Researcher: The surface this minibinder covers is a patch of helix and neighbouring strand on a putative beta-lactamase-inhibitor-like PepSY-like domain-containing protein from Methylococcaceae.

The target sequence is: MKTHPMTLAVLAFAHFSGLAAASEEKELSAKQVPRAVHEAFQKAYPAAKETKYSERTTDGKIVYEVEFEDRGRKLEAIYAAEGTLMETEEEIKPTELPEPVVSAIKKAHPGATVKEAEKVFNPKGTVSGYEVELADGKKRLELKLDANGTIVKTETDTDGED

The 63-residue starting binder is: MSEAVKGMSEEDLRALYFFLLVYLMDKKGMTNATEEQIDEFIDSLSEEEFEEIMRMFEEREAQ

Predicted complex (target, then binder):
């Protein structure tokens, strides 16, 4: 079994994240989240609702994930322990994927359907890409695409062979 | 959302709507179909047409 060096796969997520790791996601209470992360999050999203915290290990470093709702958007912000924003992800409907992304998926995986889709933002708030979870027959796959719809990574989900 | 697909899980609805997005692109030349346009398409189908489309969708899910 081989994994890509950069993305030590994160198993059993409710949705895909832009930062994948070999270790499982661990749910945290608010008290377990570094103060720097709380301060950065509160400043960026003072009206956030339904906030949930977790941690994950990525490339040997712990990152903190904050899932929340903000003005009707379902979002996840990913922070380093010192409060530096690394990435923001927004859950979108598959019908909200840009045509170049749909066309790329159709070309690479003609029979697949999209079970989950996310828009990915860099720390500056610019769209950097998309992540989709595909069902292709009985297989689940994760694709990462750049902002132009080019597929930059394909991962087999936990439904693959061990 | 069309009455015809009520009761499906959120995951299955997303998969169906993506399938229909592609179907409309390929068969009707409709790019960038919105969720509302897909709902209208579903509601325009006869029972036989709807069952055939659902069979095509479910066949992909079973493979």
């Amino acid at each position: 079994m081989k994994t890509h060096p950069m993305t030590l796969a994160v198993l059993a997520f409710a949705h895909f994240s832009g930062l994948a790791a070999a270790s499982e996601e661990k749910e945290l209470s608010a008290k377990q989240v570094p103060r720097a992360v709380h301060e950065a999050f509160q400043k960026a999203y003072p009206a956030a609702k339904e906030t949930k915290y977790s941690e994950r290990t990525t490339d040997g470093k712990i990152v903190y994930e904050v899932e929340f709702e903000d003005r009707g958007r379902k979002l996840e912000a990913i922070y380093a322990a010192e409060g530096t924003l690394m990435e923001t992800e927004e859950e979108i409907k598959p019908t909200e994927l840009p045509e170049p992304v749909v066309s790329a998926i159709k070309k690479a995986h003609p029979g697949a359907t999209v079970k989950e889709a996310e828009k990915v933002f860099n720390p500056k708030g610019t769209v950097s890409g998309y992540e989709v979870e595909l069902a292709d027959g009985k297989k689940r796959l994760e694709l990462k695409l750049d902002a132009n719809g080019t597929i930059v990574k394909t991962e087999t989900d936990t439904d693959g062979e061990d | 959302m069309s009455e015809a697909v009520k009761g499906m899980s959120e995951e299955d609805l997303r998969a169906l709507y993506f399938f229909l997005l592609v179907y409309l692109m390929d068969k009707k030349g409709m790019t960038n179909a919105t969720e509302e346009q897909i709902d209208e398409f579903i509601d325009s189908l006869s029972e036989e047409e709807f069952e055939e489309i659902m069979r095509m969708f479910e066949e992909r899910e079973a493979q």

How do they meet?

Modeller: The structures and outcomes here all come from computation, not experiment. The binder's first helix lies across the target's helical residues P94, V102, I105 and K106 and its strand residues T113 to K115. Each variant is made from, and compared with, the best design so far, called the template.

Researcher: Will R60F let the binder engage the target more strongly?

Modeller: No, far less strongly, by prediction. R60, in the binder's third helix, only grazes target P110, G111 and G137. An aromatic ring may be ill suited to this edge position, but the variant has no reliable placement on the target, so contacts cannot explain the loss.

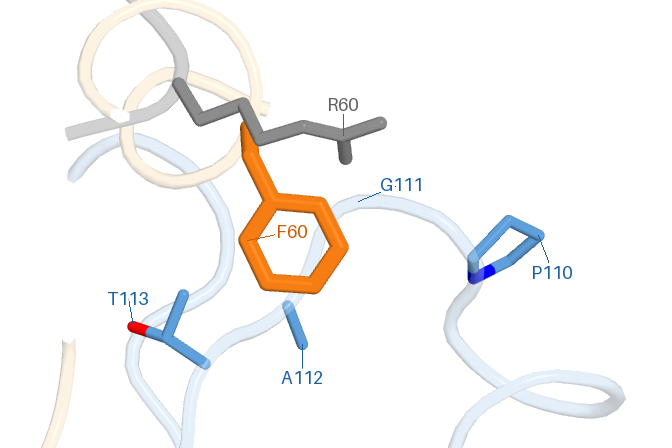
R60F overlaid on the template's pose near target P110, G111 and T113, with the old side chain gray, the new one orange and target residues blue. Throughout, dashed lines are the polar contacts of just the one model drawn; the discussion ignores those that don't recur across predictions.

Researcher: Would ordering E11K give me a better binder than I have now?

Modeller: No, a worse one is predicted. E11, in the binder's first helix, rests against target K115 and forms a salt bridge with R140, though it also lies near the acidic E133. Lysine cannot keep that bridge, which may contribute, but its own contacts are too uncertain to describe.

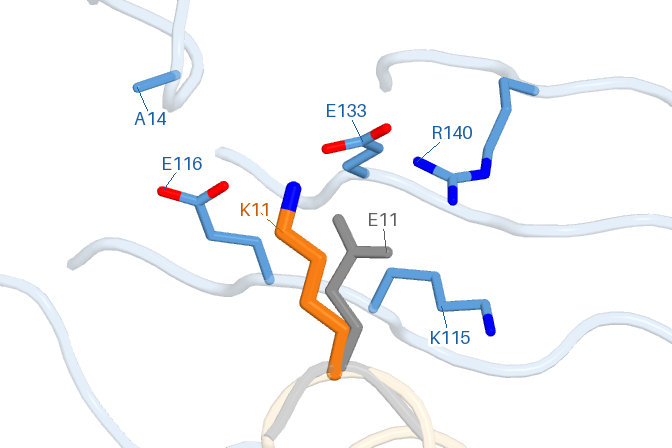
E11K overlaid on the template's pose, with target K115, E116, E133 and R140.

Researcher: Does the variant with S9E and E10D gain or lose affinity?

Modeller: It gains predicted affinity and becomes the template. These binder positions sit where a loop enters the first helix, and neither keeps a lasting contact with the target before or after. Acidic residues often stabilize the start of a helix, but that is only a possible reason, and neither replacement can be credited alone.

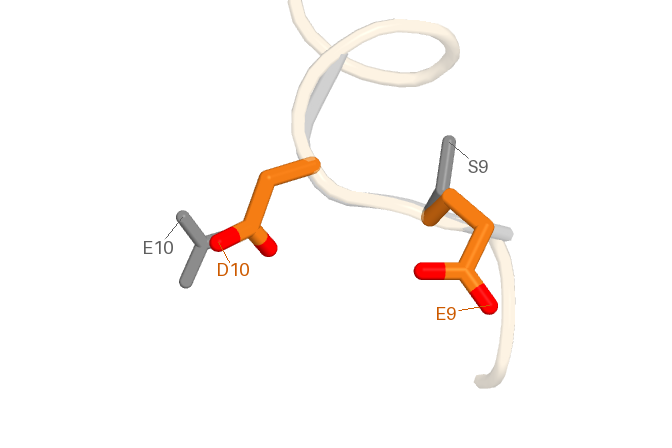
S9E and E10D, with no target residue close enough to be drawn.

Researcher: Does R14N help or hurt?

Modeller: It helps predicted binding and is carried forward. At this first-helix position, arginine and asparagine both lie against target P94 and K115 and hydrogen-bond to the K115 backbone. Asparagine may do the same job at less cost, with a shorter chain to immobilize and no positive charge beside the target's lysine.

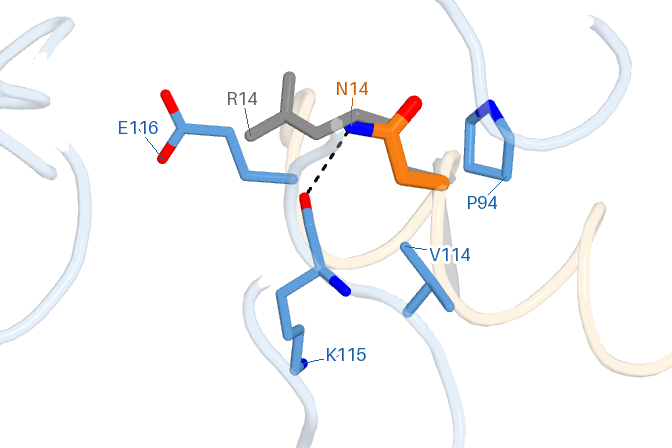
R14N, with the old binder overlaid on the new pose beside target P94, V114, K115 and E116.

Researcher: Will G7Y with A15D make the binder engage more strongly?

Modeller: No, the modelled engagement is far weaker. Binder loop position 7 makes no steady contact either way. Binder A15 nestles against target T113 and K115, its backbone hydrogen-bonded to that of V114. Aspartate gains a salt bridge to K115, but the backbone bond goes, the pose shifts, and binder E11 loses target R140. That suggests a poor fit at position 15, though the replacements are not separated.

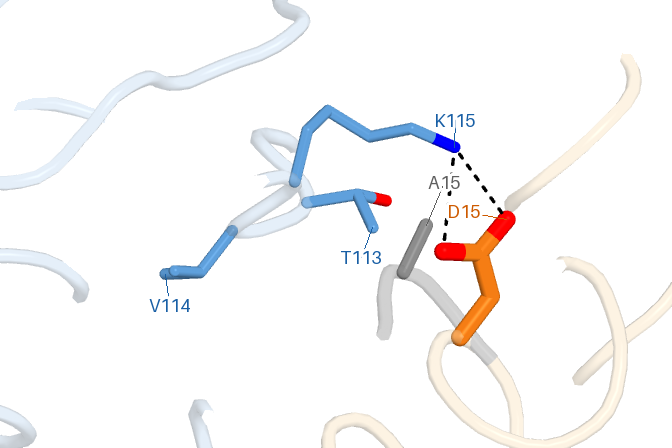
A15D beside target T113, V114 and K115.

Researcher: Would A4R be a better binder to order?

Modeller: Yes, it is predicted to be better, and it joins the template. Position 4 is in the binder's opening loop, where neither alanine nor arginine holds a persistent contact with the target. The contacts leave this gain unexplained.

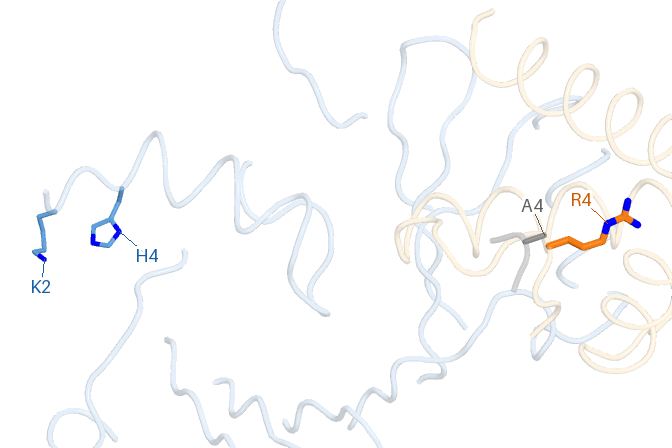
A4R with target K2 and H4.

Researcher: Explain whether F18L with M25W gains or loses affinity against the template.

Modeller: It loses a great deal of predicted affinity, and no dependable pose emerges. In the binder's first helix, F18 fills a largely hydrophobic patch formed by target P94, V102, I105, T113 and V114, while M25 leans on target V102 and K106. Leucine may underfill the patch, tryptophan may crowd its neighbours, or both.

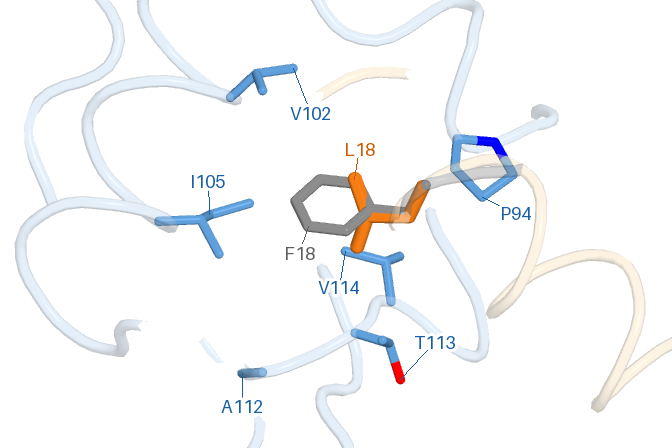
F18L overlaid on the template's pose among target P94, V102, I105, T113 and V114.

Researcher: Does E11R with A33Q help or hurt?

Modeller: Neither, in the predictions, so the template stays. Binder R11 still rests on target K115 and trades the R140 salt bridge for bridges to E116 and E133. Binder loop position 33 just brushes target T95 either way, and binder L21 moves from target V102 to T95. The target's mixed charges may offer arginine compensating partners. Why lysine fares worse is unclear, and A33Q could play a part.

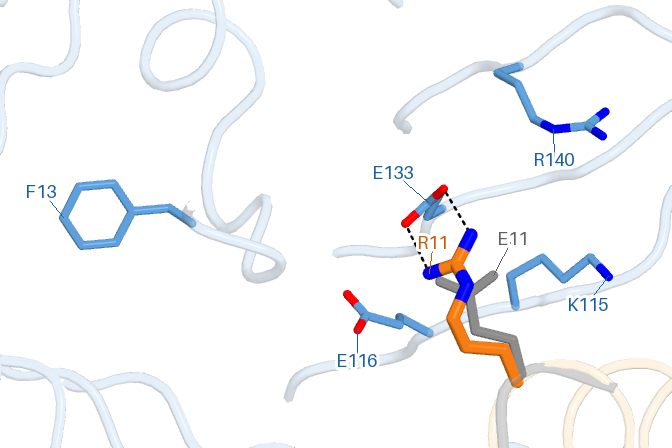
E11R with target K115, E116, E133 and R140.

Researcher: Will D10E let the binder engage more strongly?

Modeller: No, about as strongly in the model, and D10 stays. Aspartate has no steady target partner, while the longer glutamate approaches target E91, a like charge, at no evident cost. Since this restores the starting residue, it hints that S9E matters more in the earlier pair.

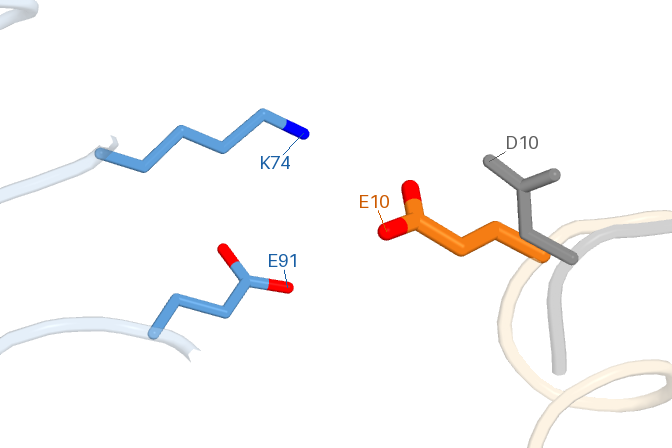
D10E with target K74 and E91.

Researcher: Would ordering R60Q get me a better binder?

Modeller: No, an equivalent one is expected, so R60 remains. Where arginine skims target G111, glutamine settles against it and hydrogen-bonds to its backbone. An exposed hydrogen bond competes with water, which may be why it adds so little. Both flexible polar residues are tolerated here, unlike phenylalanine.

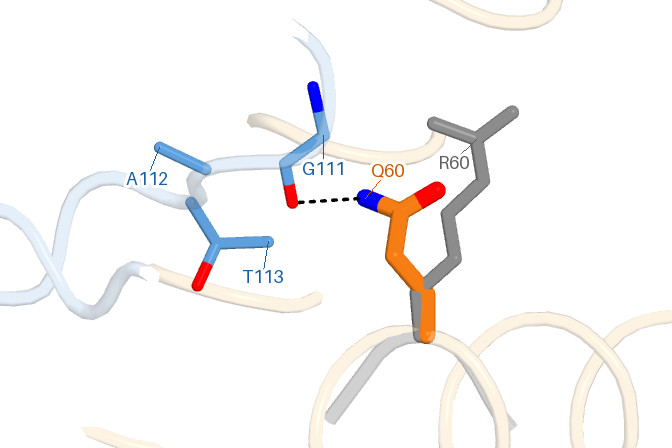
R60Q with target G111, A112 and T113.

Researcher: Does the A15L variant gain or lose affinity?

Modeller: It loses computed affinity. Leucine touches target T113, V114 and K115 but lacks alanine's backbone hydrogen bond to V114. Nearby, binder E11 switches its salt bridge from target R140 to K115, and binder D12 loses its own bridge to K115. The larger side chain probably hinders the helix's close approach to the strand.

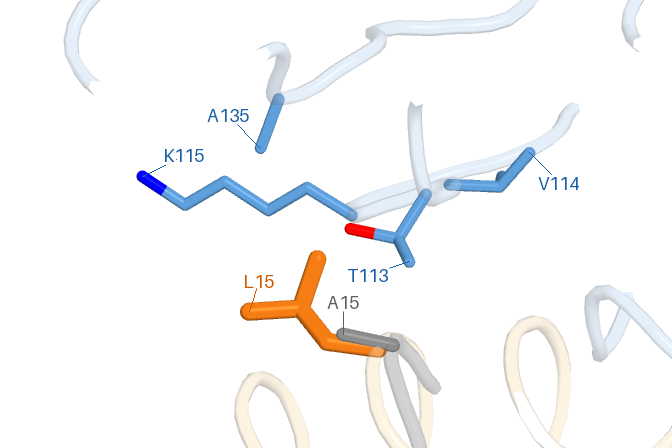
A15L with target T113, V114, K115 and A135.

Researcher: Is M25E a help or a hindrance?

Modeller: Neither, as modelled, and the template keeps methionine. Glutamate gives up packing against target V102 and K106 for a salt bridge to K106, while coming near the like-charged target E99. These effects plausibly cancel.

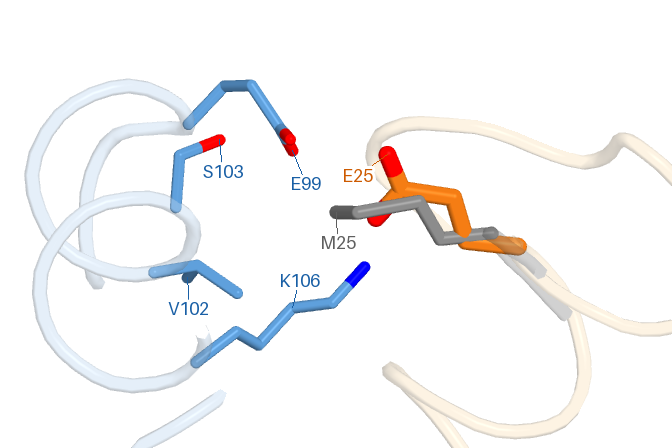
M25E with target E99, V102 and K106.

Researcher: Will N14Y let the binder hold the target more strongly?

Modeller: No, the predicted hold is far weaker. Tyrosine keeps contact with target P94 and K115 and reaches K93, but the hydrogen bond to the K115 backbone disappears. The extra packing apparently cannot make up for that bond, or for the difficulty of fitting a rigid ring here.

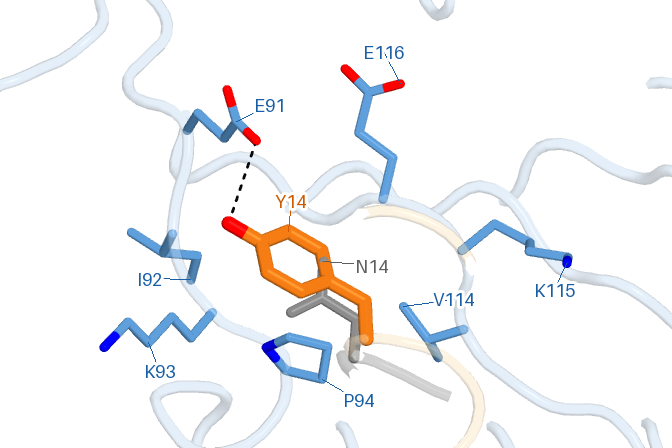
N14Y with target K93, P94, K115 and their neighbours.

Researcher: Would I get a better binder by ordering N14W?

Modeller: No, a far worse one, by prediction. Tryptophan lies against target K93 and P94, losing both asparagine's packing with target K115 and its backbone hydrogen bond. Arginine is long yet makes that bond, so the trouble seems to lie in shape and donor placement more than length.

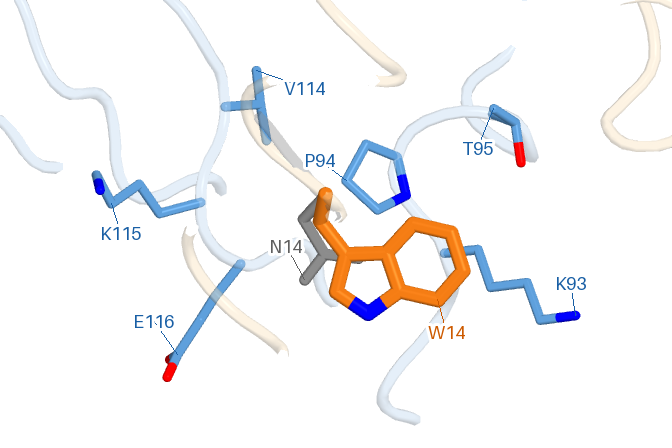
N14W with target K93, P94, T95 and K115.

Researcher: Explain whether A15Q with D26R gains or loses affinity.

Modeller: Its predicted affinity falls sharply. Binder Q15 keeps the backbone bond to target V114 and adds a hydrogen bond to T113. However, as with leucine, binder E11 switches its bridge from target R140 to K115, and binder D12 loses its bridge. Further along the first helix, D26R exchanges a salt bridge with target K106 for a glancing contact between positive side chains. Either replacement, or both, could be responsible.

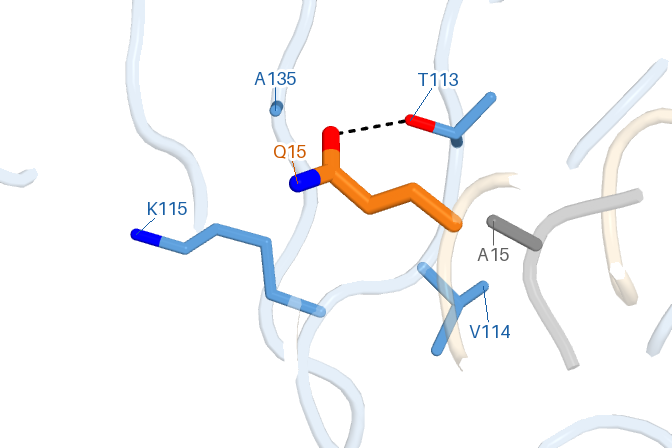
A15Q with target T113, V114, K115 and A135.

Researcher: Does T31R help or hurt?

Modeller: Neither; predicted binding is about level, and T31 stays. Threonine, in the loop after the binder's first helix, rests against target E99. Arginine keeps that contact and adds a salt bridge, perhaps too exposed to repay the cost of ordering a long side chain.

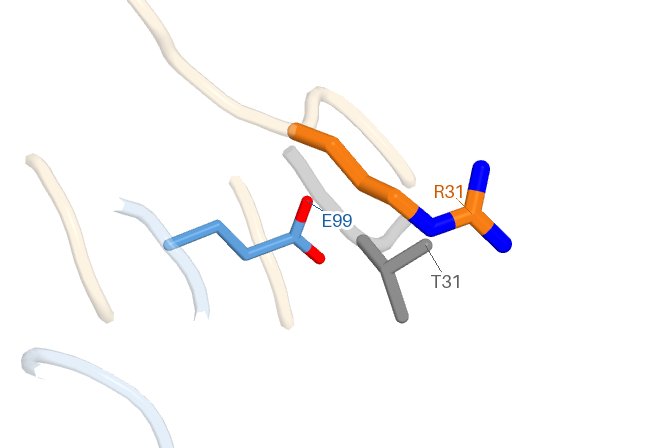
T31R with target E99.

Researcher: Which design is best overall?

Modeller: The template carrying A4R, S9E, E10D and R14N. It is predicted to bind far better than the start, and its interface is modelled with confidence.

Its sequence is: MSERVKGMEDEDLNALYFFLLVYLMDKKGMTNATEEQIDEFIDSLSEEEFEEIMRMFEEREAQ

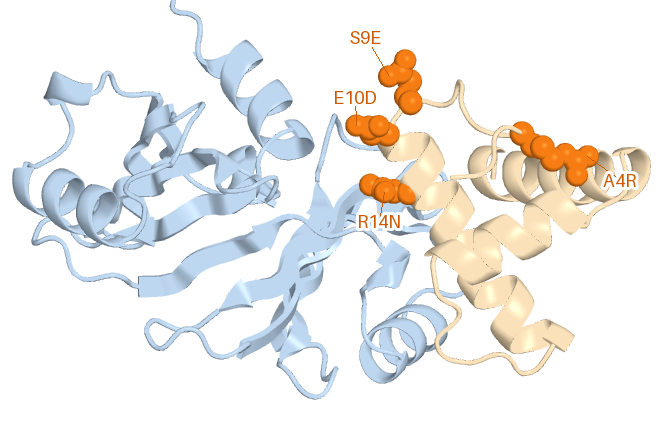
The final complex, with the target pale blue, the binder pale orange and the side chains of A4R, S9E, E10D and R14N as orange spheres.

Researcher: What does this target want from a binder?

Modeller: The predictions favor a helix seated closely against target T113 to K115. At binder position 14 they prefer asparagine, a compact hydrogen-bond partner for the target's K115 backbone. At 15 they prefer alanine, as every variant with something larger there does worse. Binder F18 covers the hydrophobic patch, flanked by Y17, L21 and V22, and looks worth keeping, although it is never replaced alone.

Around that centre, the favored design sets acidic side chains against basic ones: binder E11 with target R140, binder D12 and E61 with target K115, binder D26 with target K106, and binder E35 with target K93. Away from the interface, the predictions also favor binder R4 and an acidic pair at 9 and 10, for reasons the contacts do not show.

New polar contacts at binder positions 25, 31 and 60 bring no predicted gain. The predictions argue against aromatic rings at 14, phenylalanine at 60, lysine at 11 and added bulk at 15.